Designing a minibinder against a GYD domain-containing protein

The target was a GYD domain-containing protein from Candidatus Helarchaeota archaeon.

Target sequence: MSLMKILPGKQEEAINGCEKLLEESSKGTLKGVKIHNIFIVFGKYDLVMVAEADDEVKYLEIAGRFLVNTSIETLTAIDFKEGAKVLKEIYWFKKDEII

Starting binder sequence: SMNLRTPEDLLEAMREAGREAAEAGLTREEAEDALVEAVVEAFREAKKQGTLSLVMDLQNEAKFAFFEAFEEERRRLS

Predicted complex (target, then binder):
């Protein structure tokens, strides 16, 4: 997942990059990366990209397309249901630390 | 050998890449391509070392370190 703020004067370049990326994804020409969605957001960021990849470096190559036209923050995300199971197992045995 | 054990290792690798781009006489536009290649190569190496999770969210810092060193070296050479 990447959170992006478009740099001044780079709006067209960043938007075109997103459109091209979504087109490549729909045609199946992105090797090792599946783009789930790209959101236009309002606030601290302008764009949020959500993708899946077995190889993080393949995703970071795709995110690299936005290095010069955005300020980009990349996050690893876990599905809530799977992540919550793991977190409950860890914190279940450490409940006393919360108190 | 590129050492990518810590965030500072990444930033120093990016500074070195930026200086190399300046020494090669790259324009700013050519250096942008060199940045992307350098960042991806550093992340590839960090994955090999098992440290990718420690540095993968530093893309902005890597970019800034690269260009700061690139521009500093260009001034020094001029």
């Amino acid at each position: 997942m990447s959170l992006m703020k478009i740099l001044p004067g780079k709006q067209e370049e960043a938007i075109n990059g997103c459109e091209k990326l979504l087109e490549e994804s729909s045609k199946g020409t992105l090797k090792g990366v599946k783009i789930h969605n790209i959101f236009i957001v309002f606030g601290k960021y302008d764009l949020v990209m959500v993708a899946e990849a077995d190889d993080e470096v393949k995703y970071l190559e795709i995110a690299g397309r936005f290095l010069v036209n955005t300020s980009i923050e990349t996050l690893t995300a876990i599905d809530f249901k799977e992540g919550a199971k793991v977190l409950k197992e860890i914190y279940w045995f450490k409940k006393d630390e919360i108190i | 050998s590129m050492n990518l054990r810590t965030p500072e290792d990444l930033l120093e690798a990016m500074r070195e890449a930026g200086r190399e781009a300046a020494e090669a006489g790259l324009t700013r536009e050519e250096a942008e391509d060199a940045l992307v290649e350098a960042v991806v190569e550093a992340f590839r190496e960090a994955k090999k070392q098992g440290t990718l999770s420690l540095v993968m969210d530093l893309q902005n810092e890597a970019k800034f370190a690269f260009f700061e060193a690139f521009e500093e070296e260009r001034r020094r050479l001029s």

All structures and binding effects described here were computed, and none was measured in an experiment.

Trial 1. The edits F43M and N60I replaced binder Phe43, which lay against target Leu60, and binder Asn60, which hydrogen-bonded to target Ser71 and the backbone of Ile72. The modelled interaction got weaker, and no reliable pose emerged. Isoleucine cannot make side-chain hydrogen bonds, which may have mattered beside the target's strand.

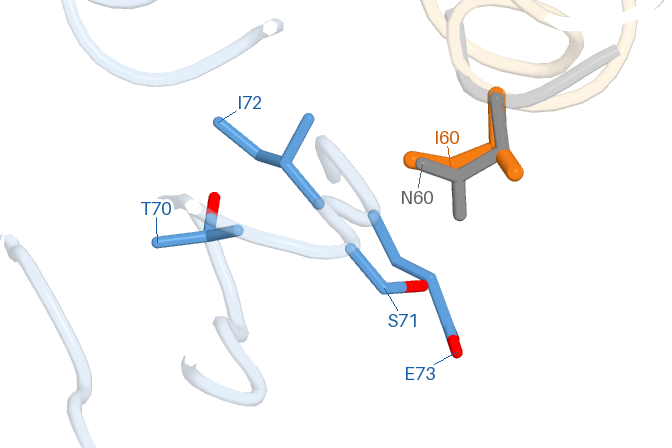
N60I overlaid on the earlier pose near Ser71 and Ile72, with the old side chain gray, the new one orange and target residues blue. Each close-up shows one of several predicted models, with close polar atoms joined by dashes; the text counts only contacts that most of the models share.

Trial 2. L52W and S53P changed binder Leu52, which touched target Glu56, and Ser53, which had no lasting contact. Predicted binding weakened, leaving the binder's placement uncertain. Tryptophan may have crowded the site, or proline may have disturbed the third helix.

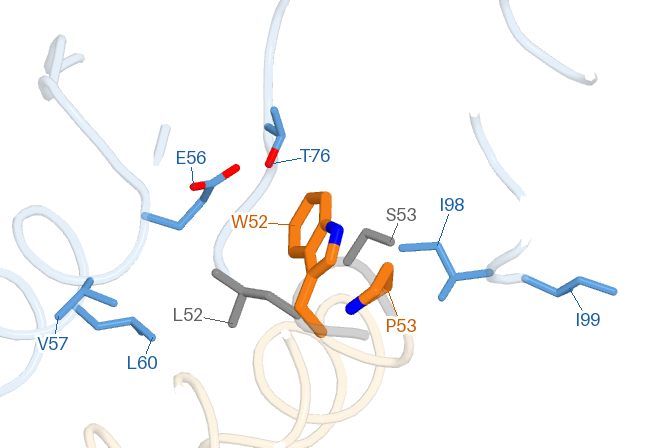
L52W and S53P near target Glu56, Val57 and Leu60.

Trial 3. D33T altered a binder position with no steady contact, while K63R replaced a lysine hydrogen-bonded to the backbone of target Leu67 and Thr70. The modelled interaction grew stronger, and this became the running best. Arg63 kept those bonds and, along with binder Leu35, gained packing against Leu67. Thr33 still had no steady contact. Arginine's broad, hydrogen-donating tip plausibly suited the carbonyls at the end of the target's helix, though neither edit was tested alone.

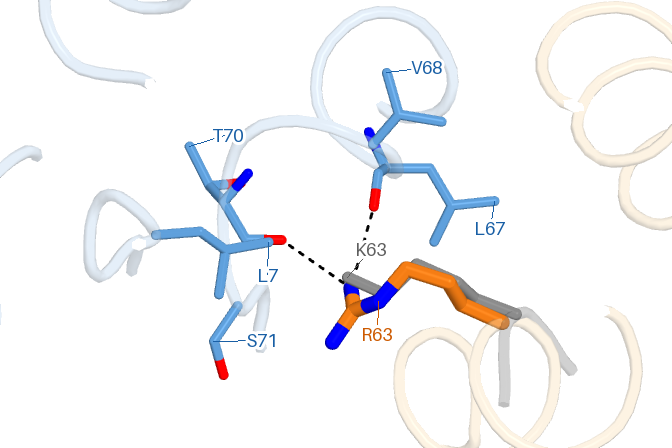
K63R beside target Leu67 and Thr70.

Trial 4. R44L and K47A removed two positive charges from the binder. Arg44 had paired with target Glu61, and Lys47 with target Asp55 and Glu56 while resting on Val57. The modelled interaction was far weaker, with no dependable pose. Losing the salt bridges to this acidic patch was the likely cause.

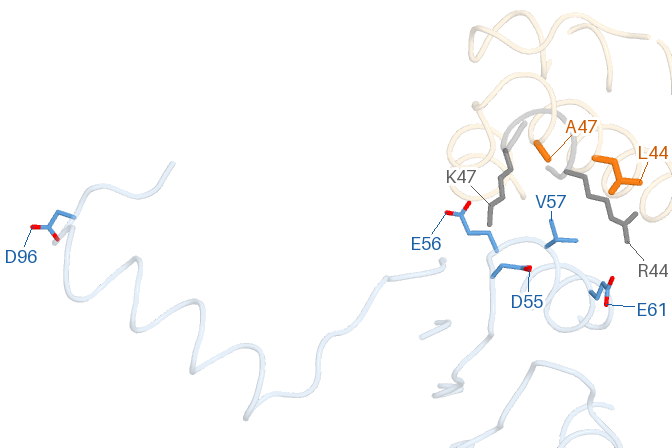
R44L and K47A near target Asp55, Glu56 and Glu61.

Trial 5. V40A shortened a binder side chain packed against target Glu61, and M56R replaced one that only grazed target Leu60, Thr74 and Thr76. A large gain in predicted binding made this the running best. Arg56 formed a salt bridge with target Glu56 and lay against Leu60 and Thr74, while Ala40 hardly reached Glu61. Binder Leu52 gained contact with target Val57, although binder Val36 left target Gly64 and binder Gln59 lost its hydrogen bond to Thr74. Arginine's reach, alanine's smallness or both may have improved the fit.

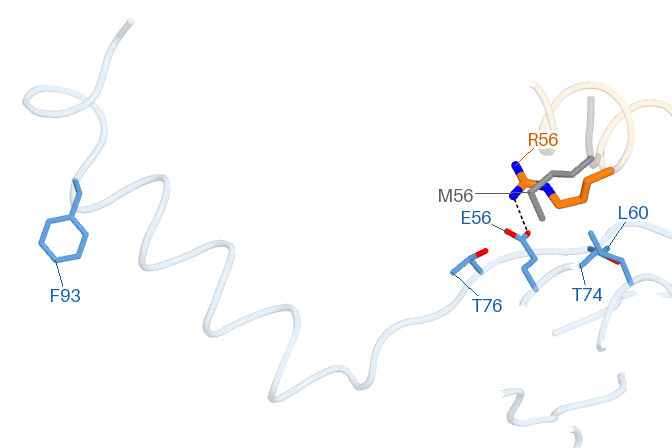
M56R among target Glu56, Leu60, Thr74 and Thr76.

Trial 6. L35M changed binder Leu35, which rested on target Leu67, and F64D changed a phenylalanine with no regular target contact. The modelled interaction again became much stronger, and both edits entered the running best. Met35 reached target Val68 as well as Leu67, suggesting that a flexible side chain covered this hydrophobic patch better. Binder Gln59 regained its bond to target Thr74 and packed on Leu67, and binder Asn60 settled against target Ile72, though binder Glu32 lost a salt bridge with target Lys10. Asp64 made no steady contact but may have helped indirectly.

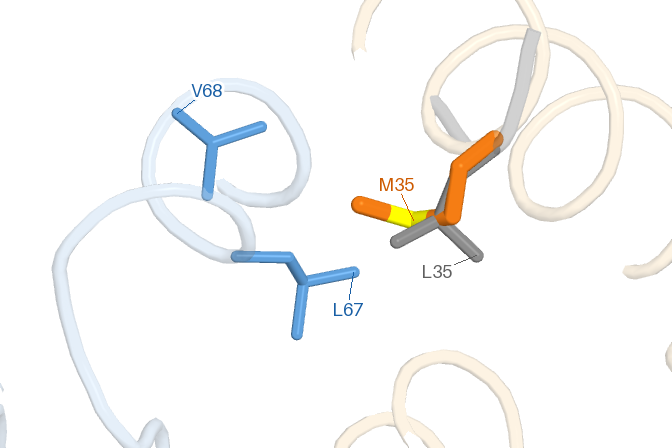
L35M beside target Leu67 and Val68.

Trial 7. V36Q and N60L replaced binder Val36, now against target Arg65, and binder Asn60, which touched target Ser71 and Ile72 and bonded to the latter's backbone. Predicted binding fell sharply, and no convincing pose was found. Like isoleucine earlier, leucine could not supply that hydrogen bond, though the longer Gln36 may also have interfered.

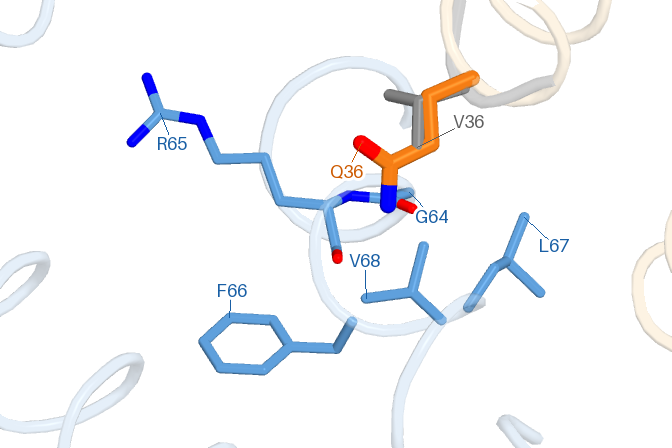
V36Q overlaid on the earlier pose near target Gly64, Arg65 and Val68.

Trial 8. E32F and R44I exchanged binder Glu32, which lay on target Val68, and Arg44, the partner of target Glu61. The result was a much weaker modelled interaction without a trustworthy pose. Isoleucine could not replace the salt bridge, and phenylalanine may have fitted poorly.

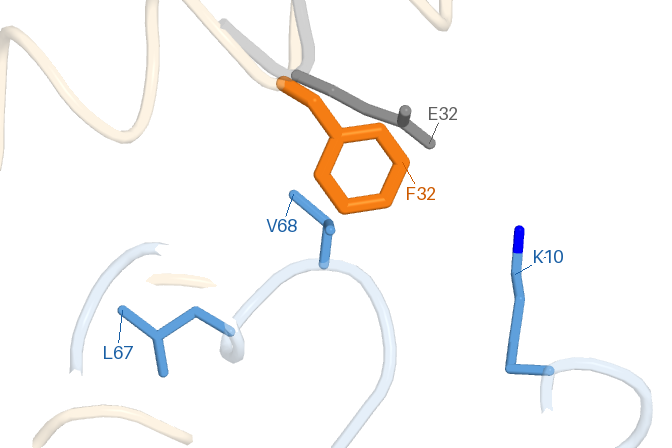
E32F overlaid on the earlier pose near target Lys10 and Val68.

Trial 9. R56Q and R63E changed two binder arginines. Arg56 had paired with target Glu56, touched Leu60 and Thr74, and bonded to Thr76; Arg63 had held the backbone of target Leu67 and Thr70. The modelled interaction weakened greatly, and the pose was unresolved. Glutamate cannot donate hydrogen bonds to carbonyls, a plausible explanation alongside the lost salt bridge.

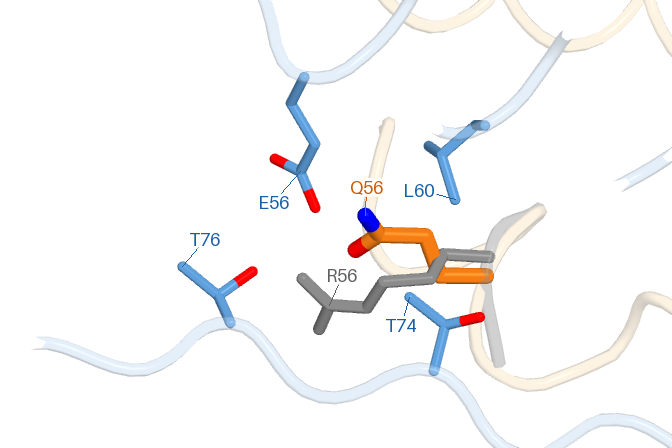
R56Q overlaid on the earlier pose near target Glu56, Thr74 and Thr76.

Trial 10. N60L and R63Y replaced the binder residues bonded to the target backbone, Asn60 at Ile72 and Arg63 at Leu67 and Thr70. Predicted binding was far weaker, with no secure placement. Leucine and tyrosine probably could not reproduce these closely spaced hydrogen bonds.

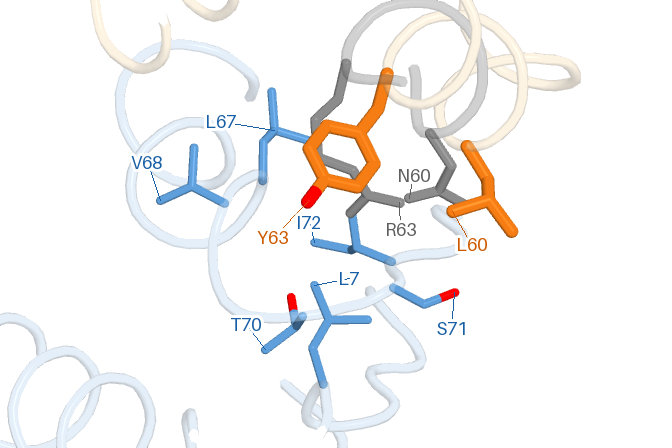
N60L and R63Y near target Leu67, Thr70 and Ile72.

Trial 11. F43W enlarged the binder ring on target Leu60, while Q59L replaced a glutamine that touched target Leu67 and Ile72 and bonded to Thr74. The modelled interaction suffered a large loss, and no clear pose remained. Excess bulk, the missing amide or both could have been responsible.

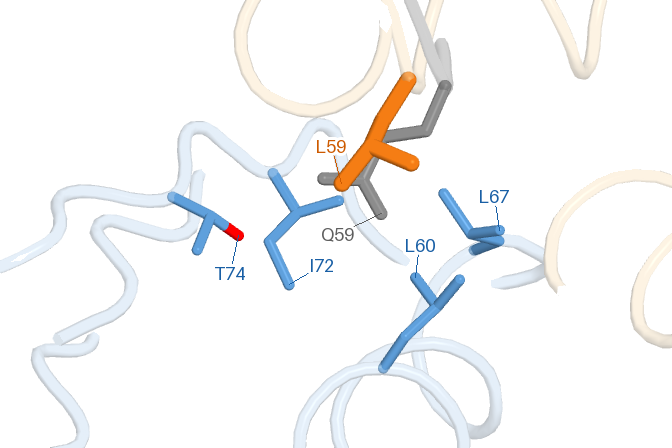
Q59L near target Leu67, Ile72 and Thr74.

Trial 12. M35L reverted the binder methionine spanning target Leu67 and Val68, and Q59Y replaced the glutamine bonded to target Thr74. Computed binding dropped steeply. Tyr59 bonded to the backbone of target Leu60 and packed on Leu60, Ala63, Leu67 and Ile72, but the Thr74 bond was gone. Leu35 missed Val68, and binder Asn60 stopped packing on Ile72. Tyrosine's wider contact apparently did not offset these losses.

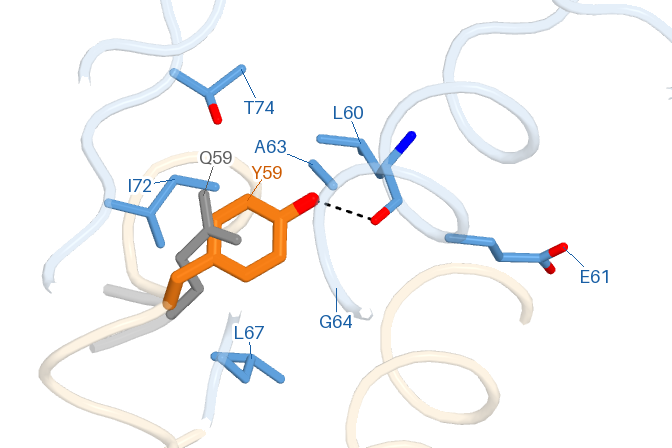
Q59Y among target Leu60, Ala63, Leu67 and Ile72.

Trial 13. E32K reversed the binder's charge beside target Val68, and Q59L again removed the amide bonded to target Thr74. The modelled interaction got much weaker. Lys32 still touched Val68 but sat near target Lys10, probably causing repulsion. Leu59 kept the packing without the hydrogen bond. Binder Phe43 gained contact with target Glu61, while binder Met35 and Asn60 lost their packing on target Val68 and Ile72, respectively.

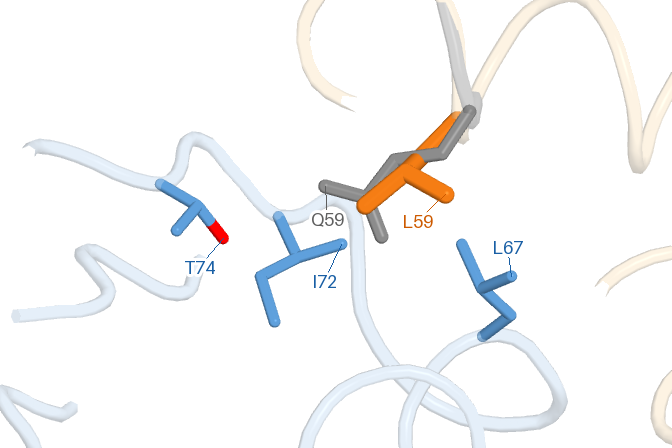
Q59L beside target Leu67, Ile72 and Thr74.

Trial 14. F43M and Q59Y changed the binder residues on target Leu60 and Thr74, respectively. Once more, predicted binding was far weaker. Met43 touched target Leu60 and Glu61, and Tyr59 repeated its earlier contacts, adding target Gly64. The Thr74 bond, binder Met35's contact with target Val68 and binder Asn60's packing on target Ile72 all disappeared. The resemblance to trial 12 suggested that tyrosine unsettled its neighbours.

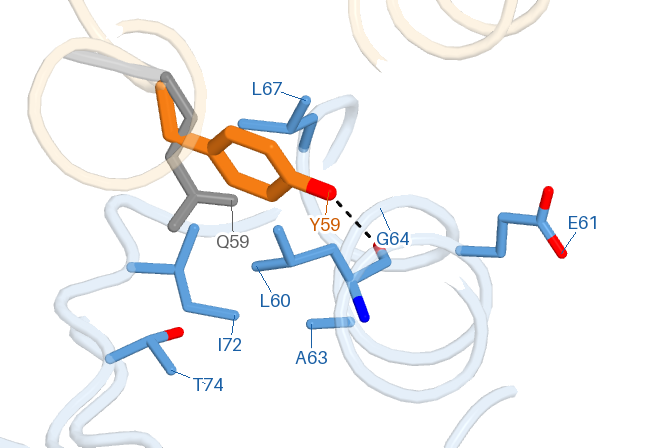
Q59Y among target Leu60, Gly64, Leu67 and Ile72.

Trial 15. V39M lengthened a binder side chain on target Leu67, and R56Q replaced the arginine engaging target Glu56, Leu60, Thr74 and Thr76. The modelled interaction was essentially unchanged, so the running best stayed. Met39 still touched Leu67. Gln56 lost the salt bridge and the Thr76 bond but kept the packing and bonded to Thr74's backbone, while binder Gln59 lost its own Thr74 bond. The charge at position 56 thus seemed dispensable here, pointing to R63E as the likelier problem in trial 9.

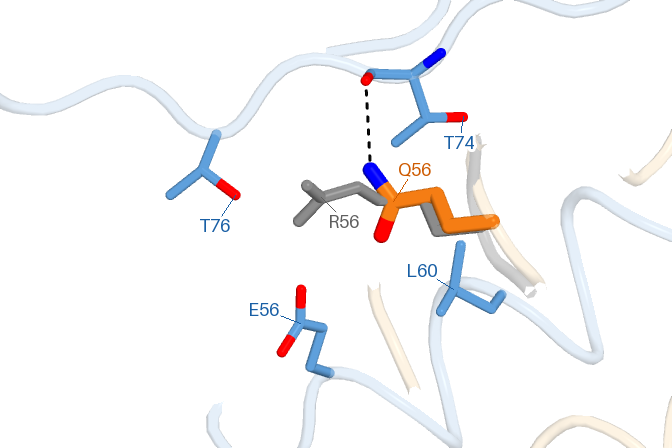
R56Q beside target Glu56, Leu60 and Thr74.

Trial 16. R56E and R63F replaced the binder arginines facing target Glu56 and the backbone of target Leu67 and Thr70. A much weaker modelled interaction followed, with no credible pose. The new glutamate may have repelled target Glu56, and phenylalanine offered no hydrogen-bond donor.

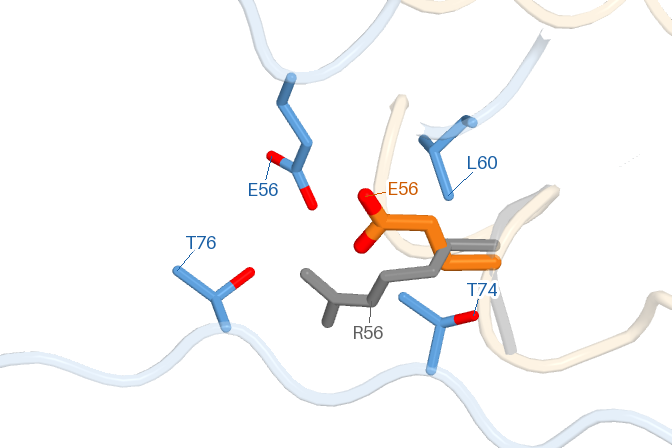
R56E overlaid on the earlier pose near target Glu56 and Thr74.

Trial 17. E32L and A40I changed binder Glu32, on target Val68, and Ala40, by now resting on target Glu61. Predicted binding declined greatly. Both new residues kept those contacts, but packing was lost between binder Met35 and target Val68, binder Gln59 and target Leu67, and binder Asn60 and target Ile72. The larger Ile40 may have wedged the surfaces apart, though E32L could also have contributed.

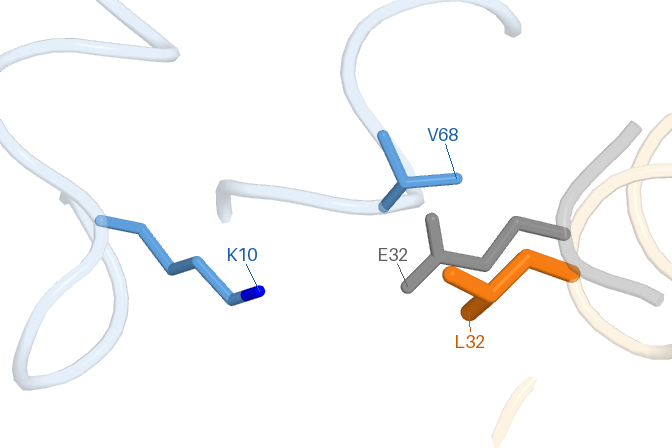
E32L near target Lys10 and Val68.

Trial 18. M35K and K47E replaced binder Met35, on target Leu67 and Val68, and Lys47, which paired with target Asp55 and touched Val57. The modelled interaction became far weaker, and the binder could not be placed reliably. A charge on the hydrophobic patch and an acid facing Asp55 were both plausible causes.

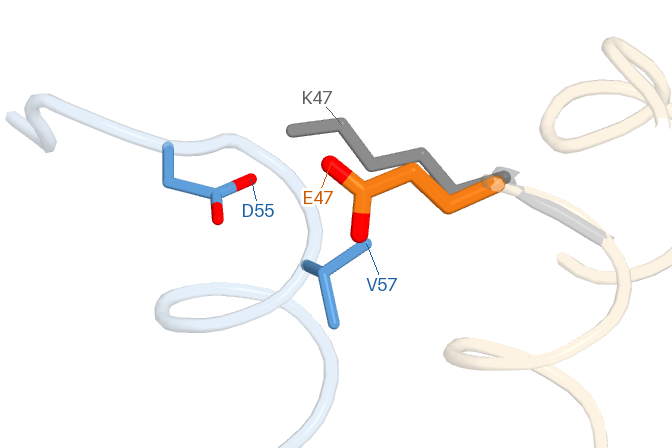
K47E overlaid on the earlier pose near target Asp55 and Val57.

The best design overall came from trial 6 and carried D33T, L35M, V40A, M56R, K63R and F64D. Its predicted binding was far stronger than that of the start, and its interface was modelled with confidence.

Final binder sequence: SMNLRTPEDLLEAMREAGREAAEAGLTREEAETAMVEAVAEAFREAKKQGTLSLVRDLQNEARDAFFEAFEEERRRLS

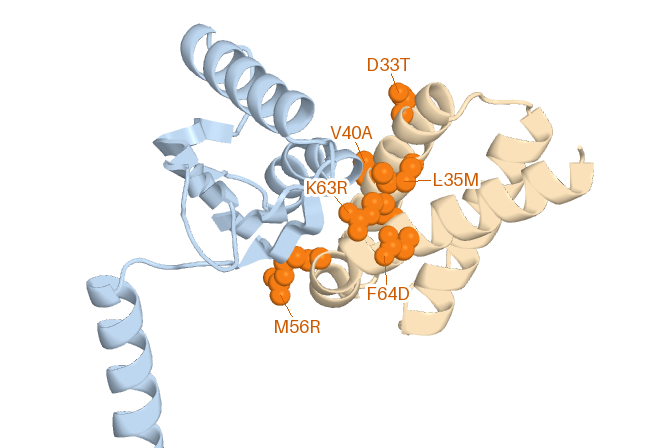
The final complex, with the target pale blue, the binder pale orange and side chains that differ from the start as orange spheres.

For this target, the predictions favored hydrophobic packing flanked by well-placed polar groups, although paired edits left individual contributions uncertain. On the binder's second helix, they favored Met35 over target Leu67 and Val68, valine or methionine at 39, a small residue at 40 and Phe43 on target Leu60. Positive side chains at 44 and 47 matched target Glu61 and Asp55, while Glu32 and Val36 lay against target Val68 and Arg65.

On the third helix, they favored Leu52 against target Glu56, Val57 and Leu60, and a long polar residue, arginine or glutamine, at 56. Gln59, Asn60 and Arg63 supplied hydrogen bonds to target Thr74 and the backbone of Ile72, Leu67 and Thr70. The changes to avoid, by these predictions, were hydrophobic or aromatic replacements for those three donors, like charges facing target Lys10, Asp55 or Glu56, a charge at binder position 35, and added bulk at binder positions 40, 43 and 52.